# Tuning a nanobody against YbaQ

YbaQ is a putative helix-turn-helix transcriptional regulator from Enterobacterales. The site considered here is a hydrophobic patch formed mainly by helices and bordered by loops and acidic side chains.

The target sequence, which may cover just one domain: METITAEPTTVGEMLNEEFLKPLNITQQQLAEAMKVSRKVIGQIVNNTRRLTVGEASQLAALFELDDDFWINVQAAHDRWEARKIISSQHFRPINILLNI

The starting nanobody (VHH): QVQLVESGGGLVQAGGSLRLSCAASGRTKSIFITGWYRQAPGKQRELVAAIIYAGRTNYGDFVKGRFTISRGNAKNTVYLQMNSLSVEDTAVYYCAAQIYLDGVITFDDEDDYDYWGQGTQVTVSS

Every structure described here was a computed model of the two proteins together, and every binding outcome a prediction drawn from such models, not a measurement. Residues are numbered sequentially along each chain, without an antibody numbering scheme.

In the starting model, the binder's F32 rested on target residues M14, F19 and F69, with the binder's Y53, Y100 and I105 covering adjoining surface. Around them, the binder's R27, R56 and K75 formed salt bridges with the target's D66, E18 and E64, respectively. Each design was made from the best one so far, the incumbent, and compared with it.

## The flank of CDR2, CDR1 and the middle of CDR3

N58K, in CDR2, left predicted binding essentially unchanged. Neither the asparagine nor the lysine made a lasting contact with YbaQ, while the binder's nearby A54 merely traded target F19 for P22. A positive charge might seem useful near an acidic site, but this one found no partner, and the starting design remained the incumbent.

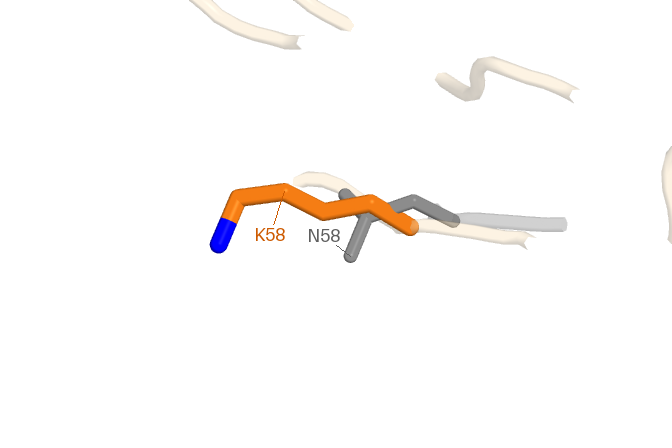
The binder's N58K substitution, with the old side chain in gray and the new one in orange; target residues, blue in close-ups, are too distant to appear here. Here and below, any dashes link polar atoms that lie close in one sampled model; the text follows the consensus of the predictions, so the two can differ.

Combining F32M in CDR1 with G103V in CDR3 was predicted to destabilize the complex severely. The binder's F32 had lain against target M14, F19 and F69, and its G103 had grazed target P8 and T9. After the change, the nanobody could not be placed reliably. Methionine lacks the broad, rigid face of an aromatic ring, and valine adds bulk and restricts the backbone where glycine did neither. Either change could have been responsible, and neither was kept.

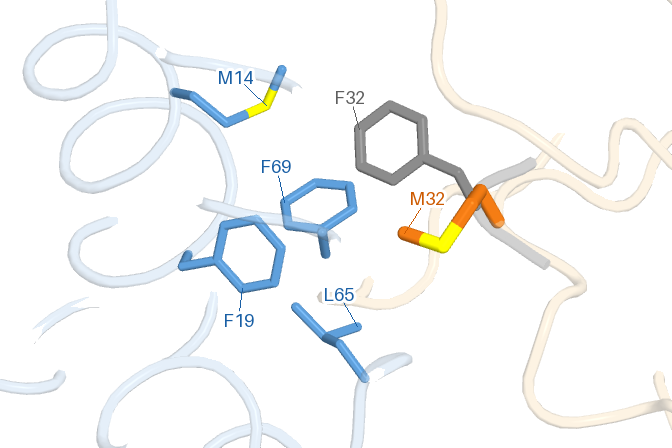
F32M in the binder, beside target residues M14, F19, L65 and F69.

The pairing of R27N in CDR1 with D102E in CDR3 was predicted to be neutral. The salt bridge from the binder's R27 to target D66 gave way to a glancing contact, while either acid at binder position 102 only brushed target A76. This suggests that the bridge was dispensable, as exposed ion pairs often are, although opposing effects of the two substitutions could not be excluded. The incumbent stood.

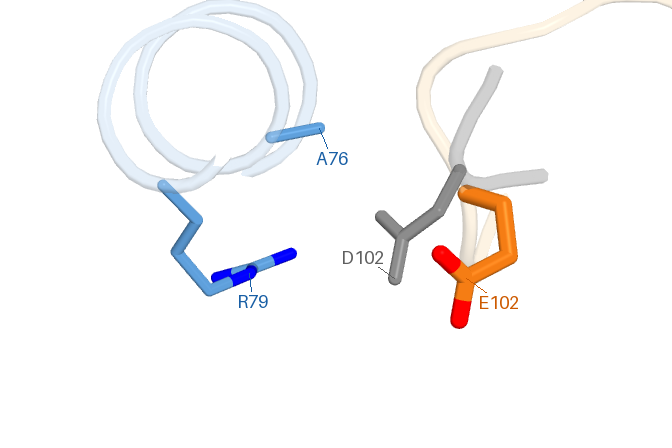
D102E in the binder, with target residues A76 and R79.

## CDR2 against the target's F63 to L65 segment

Y53Q, in CDR2, reduced predicted binding. The tyrosine had nestled against target F19, F63 and L65 and formed a hydrogen bond to the backbone of F63. Glutamine can also form hydrogen bonds, but it offers much less nonpolar surface, which may explain the loss. The model gave no dependable arrangement in which to check this, and the substitution was dropped.

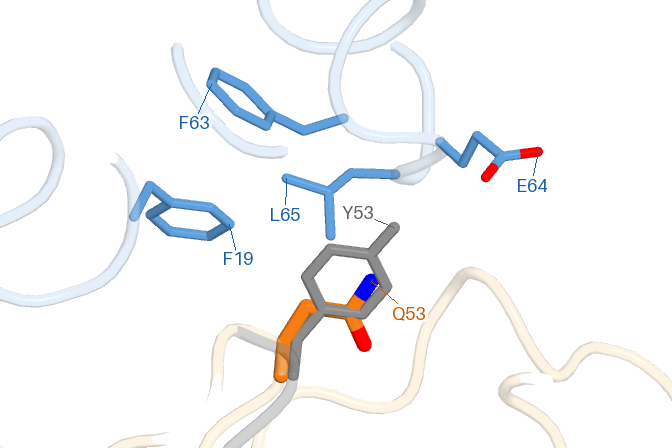
Y53Q in the binder, with target residues F19, F63, E64 and L65.

With Y53R at the same position, predicted binding stayed about level. Arginine retained the contact with target L65 and hydrogen-bonded to the backbone of E64, but gave up those with F19 and F63. Elsewhere, packing was lost between binder K29 and target D66, and between binder Y100 and target F69. The new interaction, perhaps aided by a positive charge near an acidic loop, seemed only to offset these losses. The incumbent kept its tyrosine.

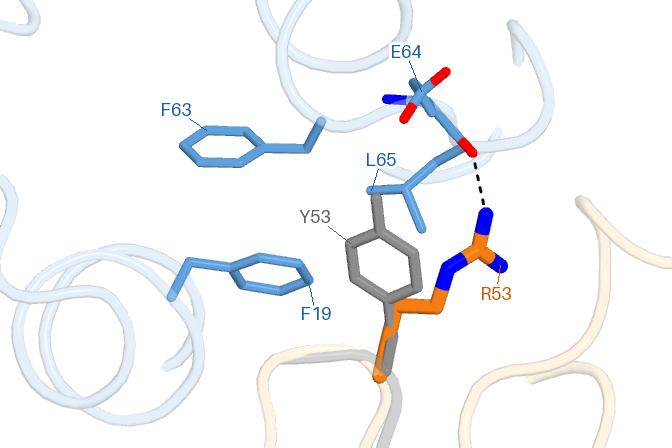
Y53R in the binder, next to target residues F19, F63, E64 and L65.

Y53K improved predicted binding. Like arginine, lysine hydrogen-bonded to the backbone of target E64, and like tyrosine, it lay against both F19 and L65. A plausible reading is that its flexible hydrocarbon stem covered the hydrophobic surface while its charged tip reached the loop. Glutamine was shorter and uncharged, and arginine had missed F19. The modeled bond was to the backbone, a reminder that a lysine beside a glutamate need not form a salt bridge. This design became the incumbent.

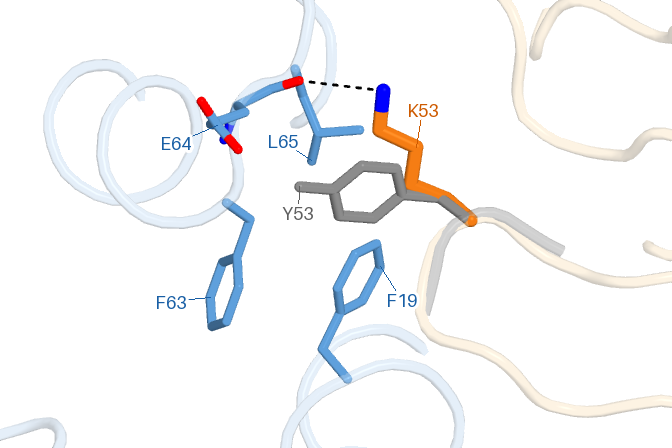
Y53K in the binder, alongside target residues F19, F63, E64 and L65.

## The borders of the hydrophobic patch

Introducing L101D in CDR3 made no appreciable difference to predicted binding. The leucine had only skimmed target R79, and aspartate, despite its complementary charge, formed no persistent contact with that residue or any other on the target. The binder's neighboring Y100 picked up a contact with target N72, to no evident benefit. Placing opposite charges in the same neighborhood was not enough to pair them, and L101D was not carried forward.

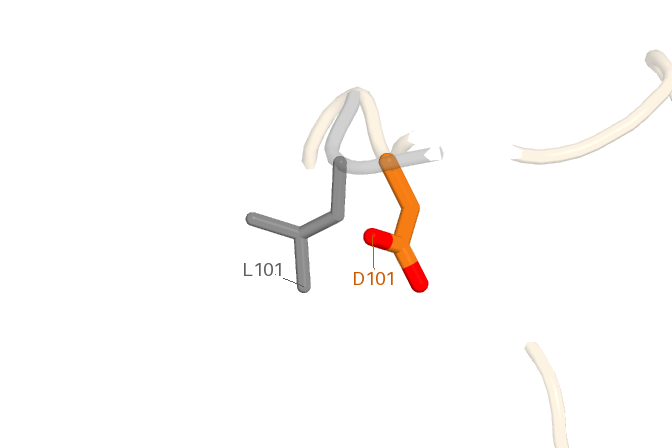
L101D in the binder, with no target residue near enough to be shown.

A54G, in CDR2, was predicted to be beneficial. The alanine had pressed against target F19 and L23, whereas glycine made only light contact with E18, F19, P22 and L23. The contacts alone did not explain the gain. Removing the methyl group may have eased a tight fit, or glycine's backbone freedom may have let the loop settle more comfortably. A54G joined Y53K in the incumbent.

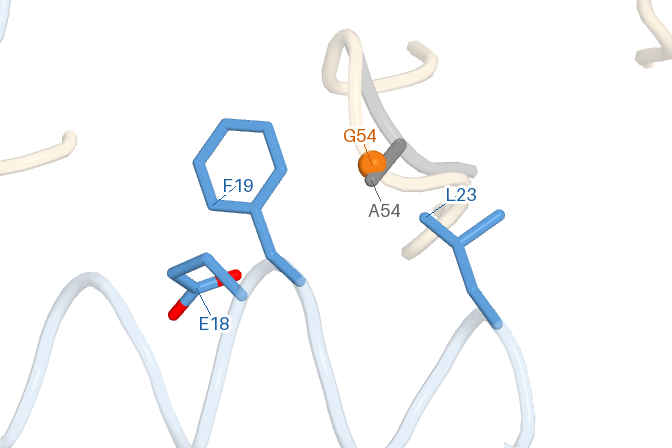
A54G in the binder, facing target residues E18, F19 and L23.

A design carrying K29A in CDR1 and G103I in CDR3 showed greatly reduced predicted binding. In the incumbent, the binder's K29 lay along target E64 and L65 and shared a backbone hydrogen bond with D66. The binder's G103 was by now hydrogen-bonded to target T9, including a link between the two backbones.

With both substitutions, no trustworthy binding geometry emerged. Alanine would remove most of the side chain that lay along the loop, while isoleucine might obstruct the close approach to T9. The effects could not be separated, although this design and the earlier F32M and G103V pair had both put a branched residue at position 103. Both substitutions were discarded.

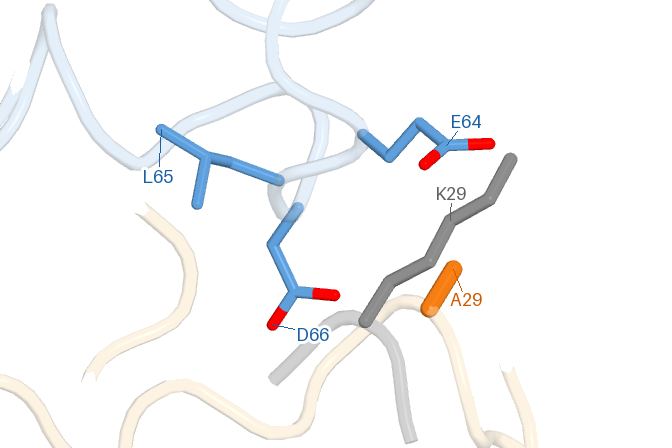
K29A in the binder, with target loop residues E64, L65 and D66.

## CDR3 between the target's helices and its N-terminal segment

Together, Y100L and V104I in CDR3 were predicted to stabilize the complex. Although the binder's Y100 had touched the hydrophobic patch in the starting model, neither it nor V104 held a consistent contact in the incumbent. The new L100 settled on target F69 and I104 on target P8, while the binder's K29 lost its contact with target E64.

Leucine may have fitted the patch more readily than tyrosine, and isoleucine's extra carbon may have supplied the reach to the proline ring. Neither was tested alone, so the credit belonged to the pair, and both entered the incumbent.

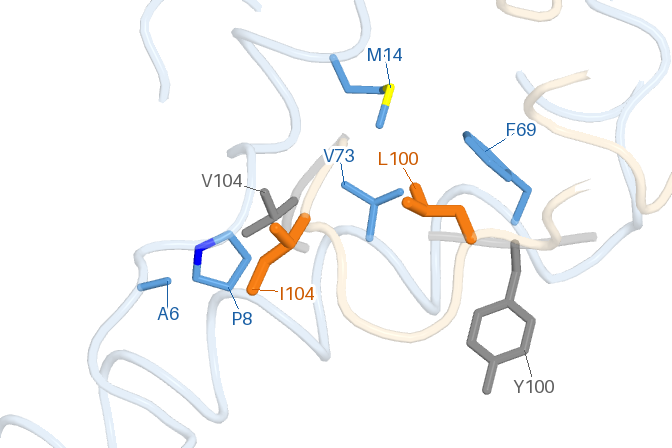
Y100L and V104I in the binder, with target residues A6, P8, M14, F69 and V73.

L100W was expected to hurt binding. Leucine had contacted target F69, and tryptophan extended that to M14 and V73, so the loss was not apparent from the contacts. The large, rigid indole may have been awkward to accommodate between CDR3 and the target's helices. Touching more of a surface does not necessarily mean fitting it better, and leucine stayed.

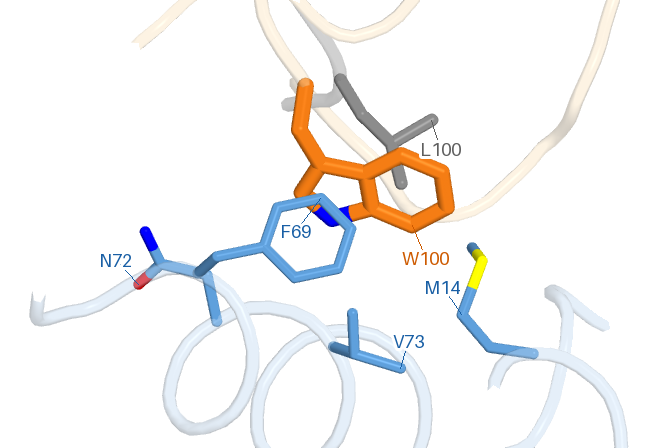
L100W in the binder, among target residues M14, F69, N72 and V73.

Predicted binding improved with L101K, one position along CDR3. Leucine had made marginal contact with target R79, and lysine had no regular partner on the target at all. The gains appeared on either side of it: the binder's L100 reached target M14, and its D102 formed a salt bridge with R79. The benefit was therefore probably indirect, perhaps because a lysine facing water favored a loop shape that presented its neighbors well. L101K was added to the incumbent.

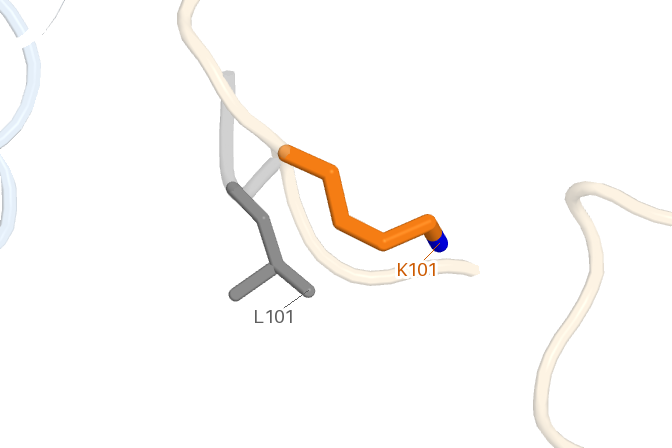
L101K in the binder, with no target residue within drawing distance.

G103L, made on its own, was predicted to be strongly deleterious. Glycine had formed a backbone-to-backbone hydrogen bond with target T9. Leucine still bonded to T9 through its own backbone and gained contacts with target V73 and A76, but the pairing of the two backbones was gone. So were the salt bridge from binder D102 to target R79 and the packing of binder L100 and I52 against target M14 and E18, respectively.

Making room for a side chain here apparently disturbed the wider interface. That would also fit the earlier designs containing valine or isoleucine at this position, without clearing their accompanying substitutions of blame. The incumbent retained glycine.

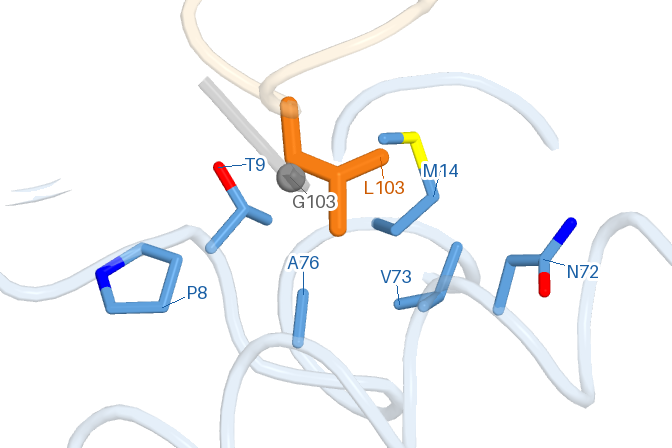
G103L in the binder, with target residues P8, T9, M14, N72, V73 and A76.

L100W was tried again, now alongside K101, and it reduced predicted binding sharply. Tryptophan once more touched target M14, F69 and V73, but leucine already covered M14 and F69 in this incumbent. Meanwhile, the binder's I104 came away from target P8, and its I52 from target E18. The larger penalty suggests that the loop in its present arrangement had even less tolerance for bulk at position 100. The substitution was again set aside.

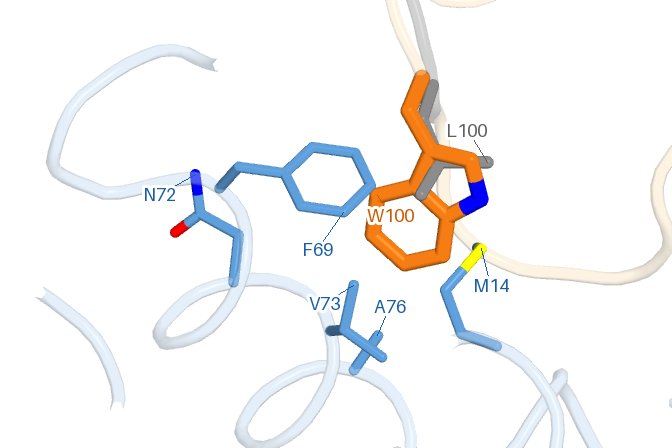
L100W in the binder, with target residues M14, F69, N72, V73 and A76.

Farther along CDR3, T106V was expected neither to help nor to hurt. It exchanged a hydroxyl for a methyl group at a position where neither residue engaged the target consistently. The binder's K29 regained target E64 and its I52 lost target E18, with no clear net effect. The added hydrophobic surface had nothing on YbaQ to cover, and threonine was kept.

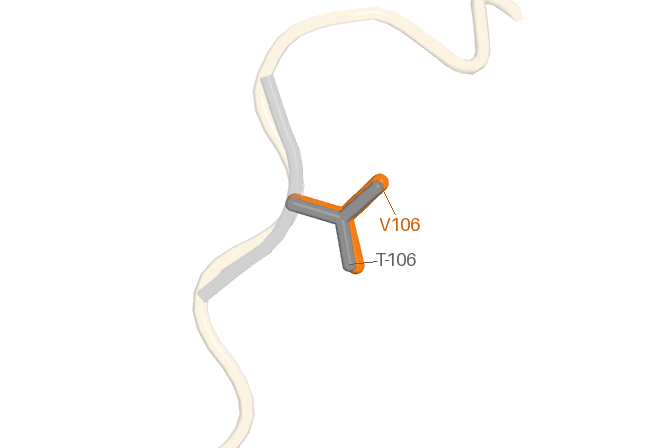
T106V in the binder, with no target residue close enough to appear.

## CDR2 and CDR3 around the target's E18

R56K, in CDR2, was predicted to destabilize the complex. Arginine had both lain against target E18 and formed a salt bridge with it. Lysine preserved the bridge but not the packing, and the binder's I52 also lost contact with E18. Charge alone thus seemed insufficient here, with arginine's flat guanidinium group perhaps providing a fit that lysine could not. The incumbent was unaltered.

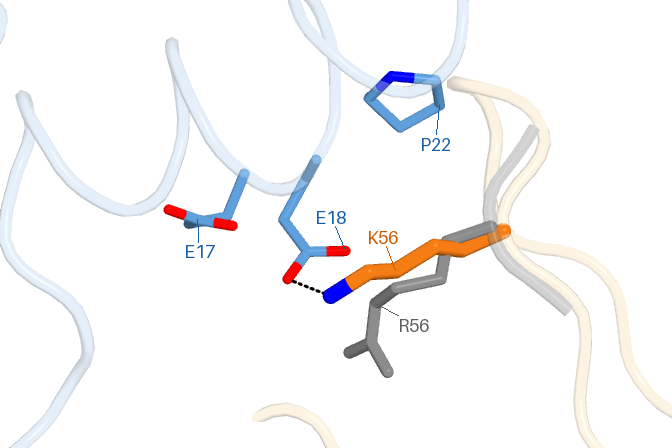
R56K in the binder, near target residues E17, E18 and P22.

For R56N, the prediction was neutral. Asparagine gave up the salt bridge, but it hydrogen-bonded to target E18 and the backbone of E17, and rested against P22. These interactions apparently compensated for the missing charge. The contact between binder I52 and target E18 disappeared here too, so its loss was unlikely to explain the lysine result by itself. With no clear gain, arginine remained.

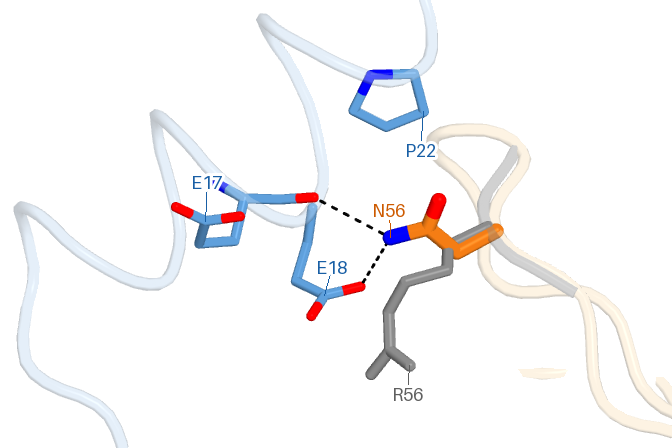
R56N in the binder, beside target residues E17, E18 and P22.

I105E, in CDR3, was expected to hurt binding badly. The isoleucine had leaned on target E18, and in the starting model on M14 as well. The glutamate variant could not be positioned on the target with any certainty. A likely cause was the replacement of a nonpolar contact by a negative charge next to E18, which would be both repelled and costly to shield from water. The substitution was rejected.

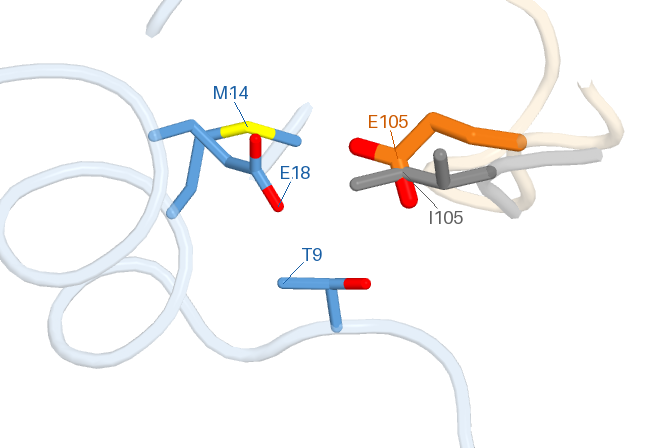
I105E in the binder, with target residues T9, M14 and E18.

## The interface as a whole

The best design overall carried Y53K, A54G, Y100L, L101K and V104I. Its predicted binding was greatly improved over that of the starting nanobody, and its interface was modeled with confidence.

Its sequence: QVQLVESGGGLVQAGGSLRLSCAASGRTKSIFITGWYRQAPGKQRELVAAIIKGGRTNYGDFVKGRFTISRGNAKNTVYLQMNSLSVEDTAVYYCAAQILKDGIITFDDEDDYDYWGQGTQVTVSS

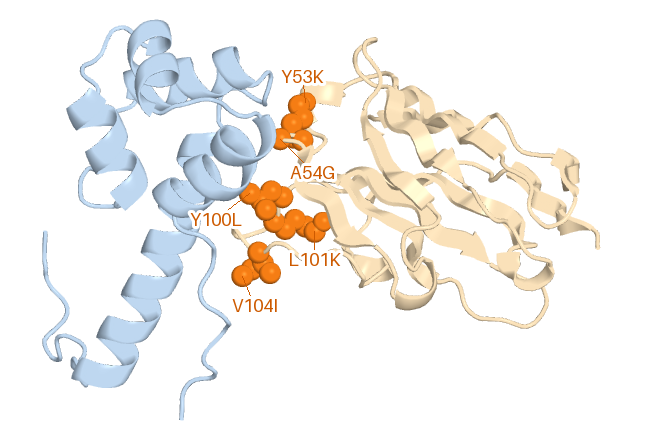
The whole final complex, with the target in pale blue, the binder in pale orange and the side chains that differ from the start as orange spheres.

The predictions favored a binder that covered the target's M14, F19 and F69 with well-fitted hydrophobic side chains: phenylalanine at binder position 32, which was never varied alone, and leucine at 100. In CDR2, they favored lysine at 53, spanning the hydrophobic patch and the backbone of target E64, followed by glycine at 54. Position 56 accepted arginine or asparagine, both of which combined packing with polar bonds around target E18. In CDR1, K29 maintained a backbone link to target D66, though its side chain's contribution was not isolated.

In CDR3, the favored arrangement had glycine at 103 against the backbone of target T9, isoleucine at 104 on target A6 and P8, and isoleucine at 105 against target E18. Lysine at 101 appeared to help indirectly, accompanying the salt bridge from binder D102 to target R79. The changes tried at binder positions 58 and 106, which lacked target contacts, offered no predicted gain.

The predictions argued against a bulky side chain at binder position 103, tryptophan at 100, glutamate at 105, glutamine at 53 and lysine at 56. Across this site, they favored side chains that suited the available space and preserved their neighbors' contacts over those that simply added size or matched a charge.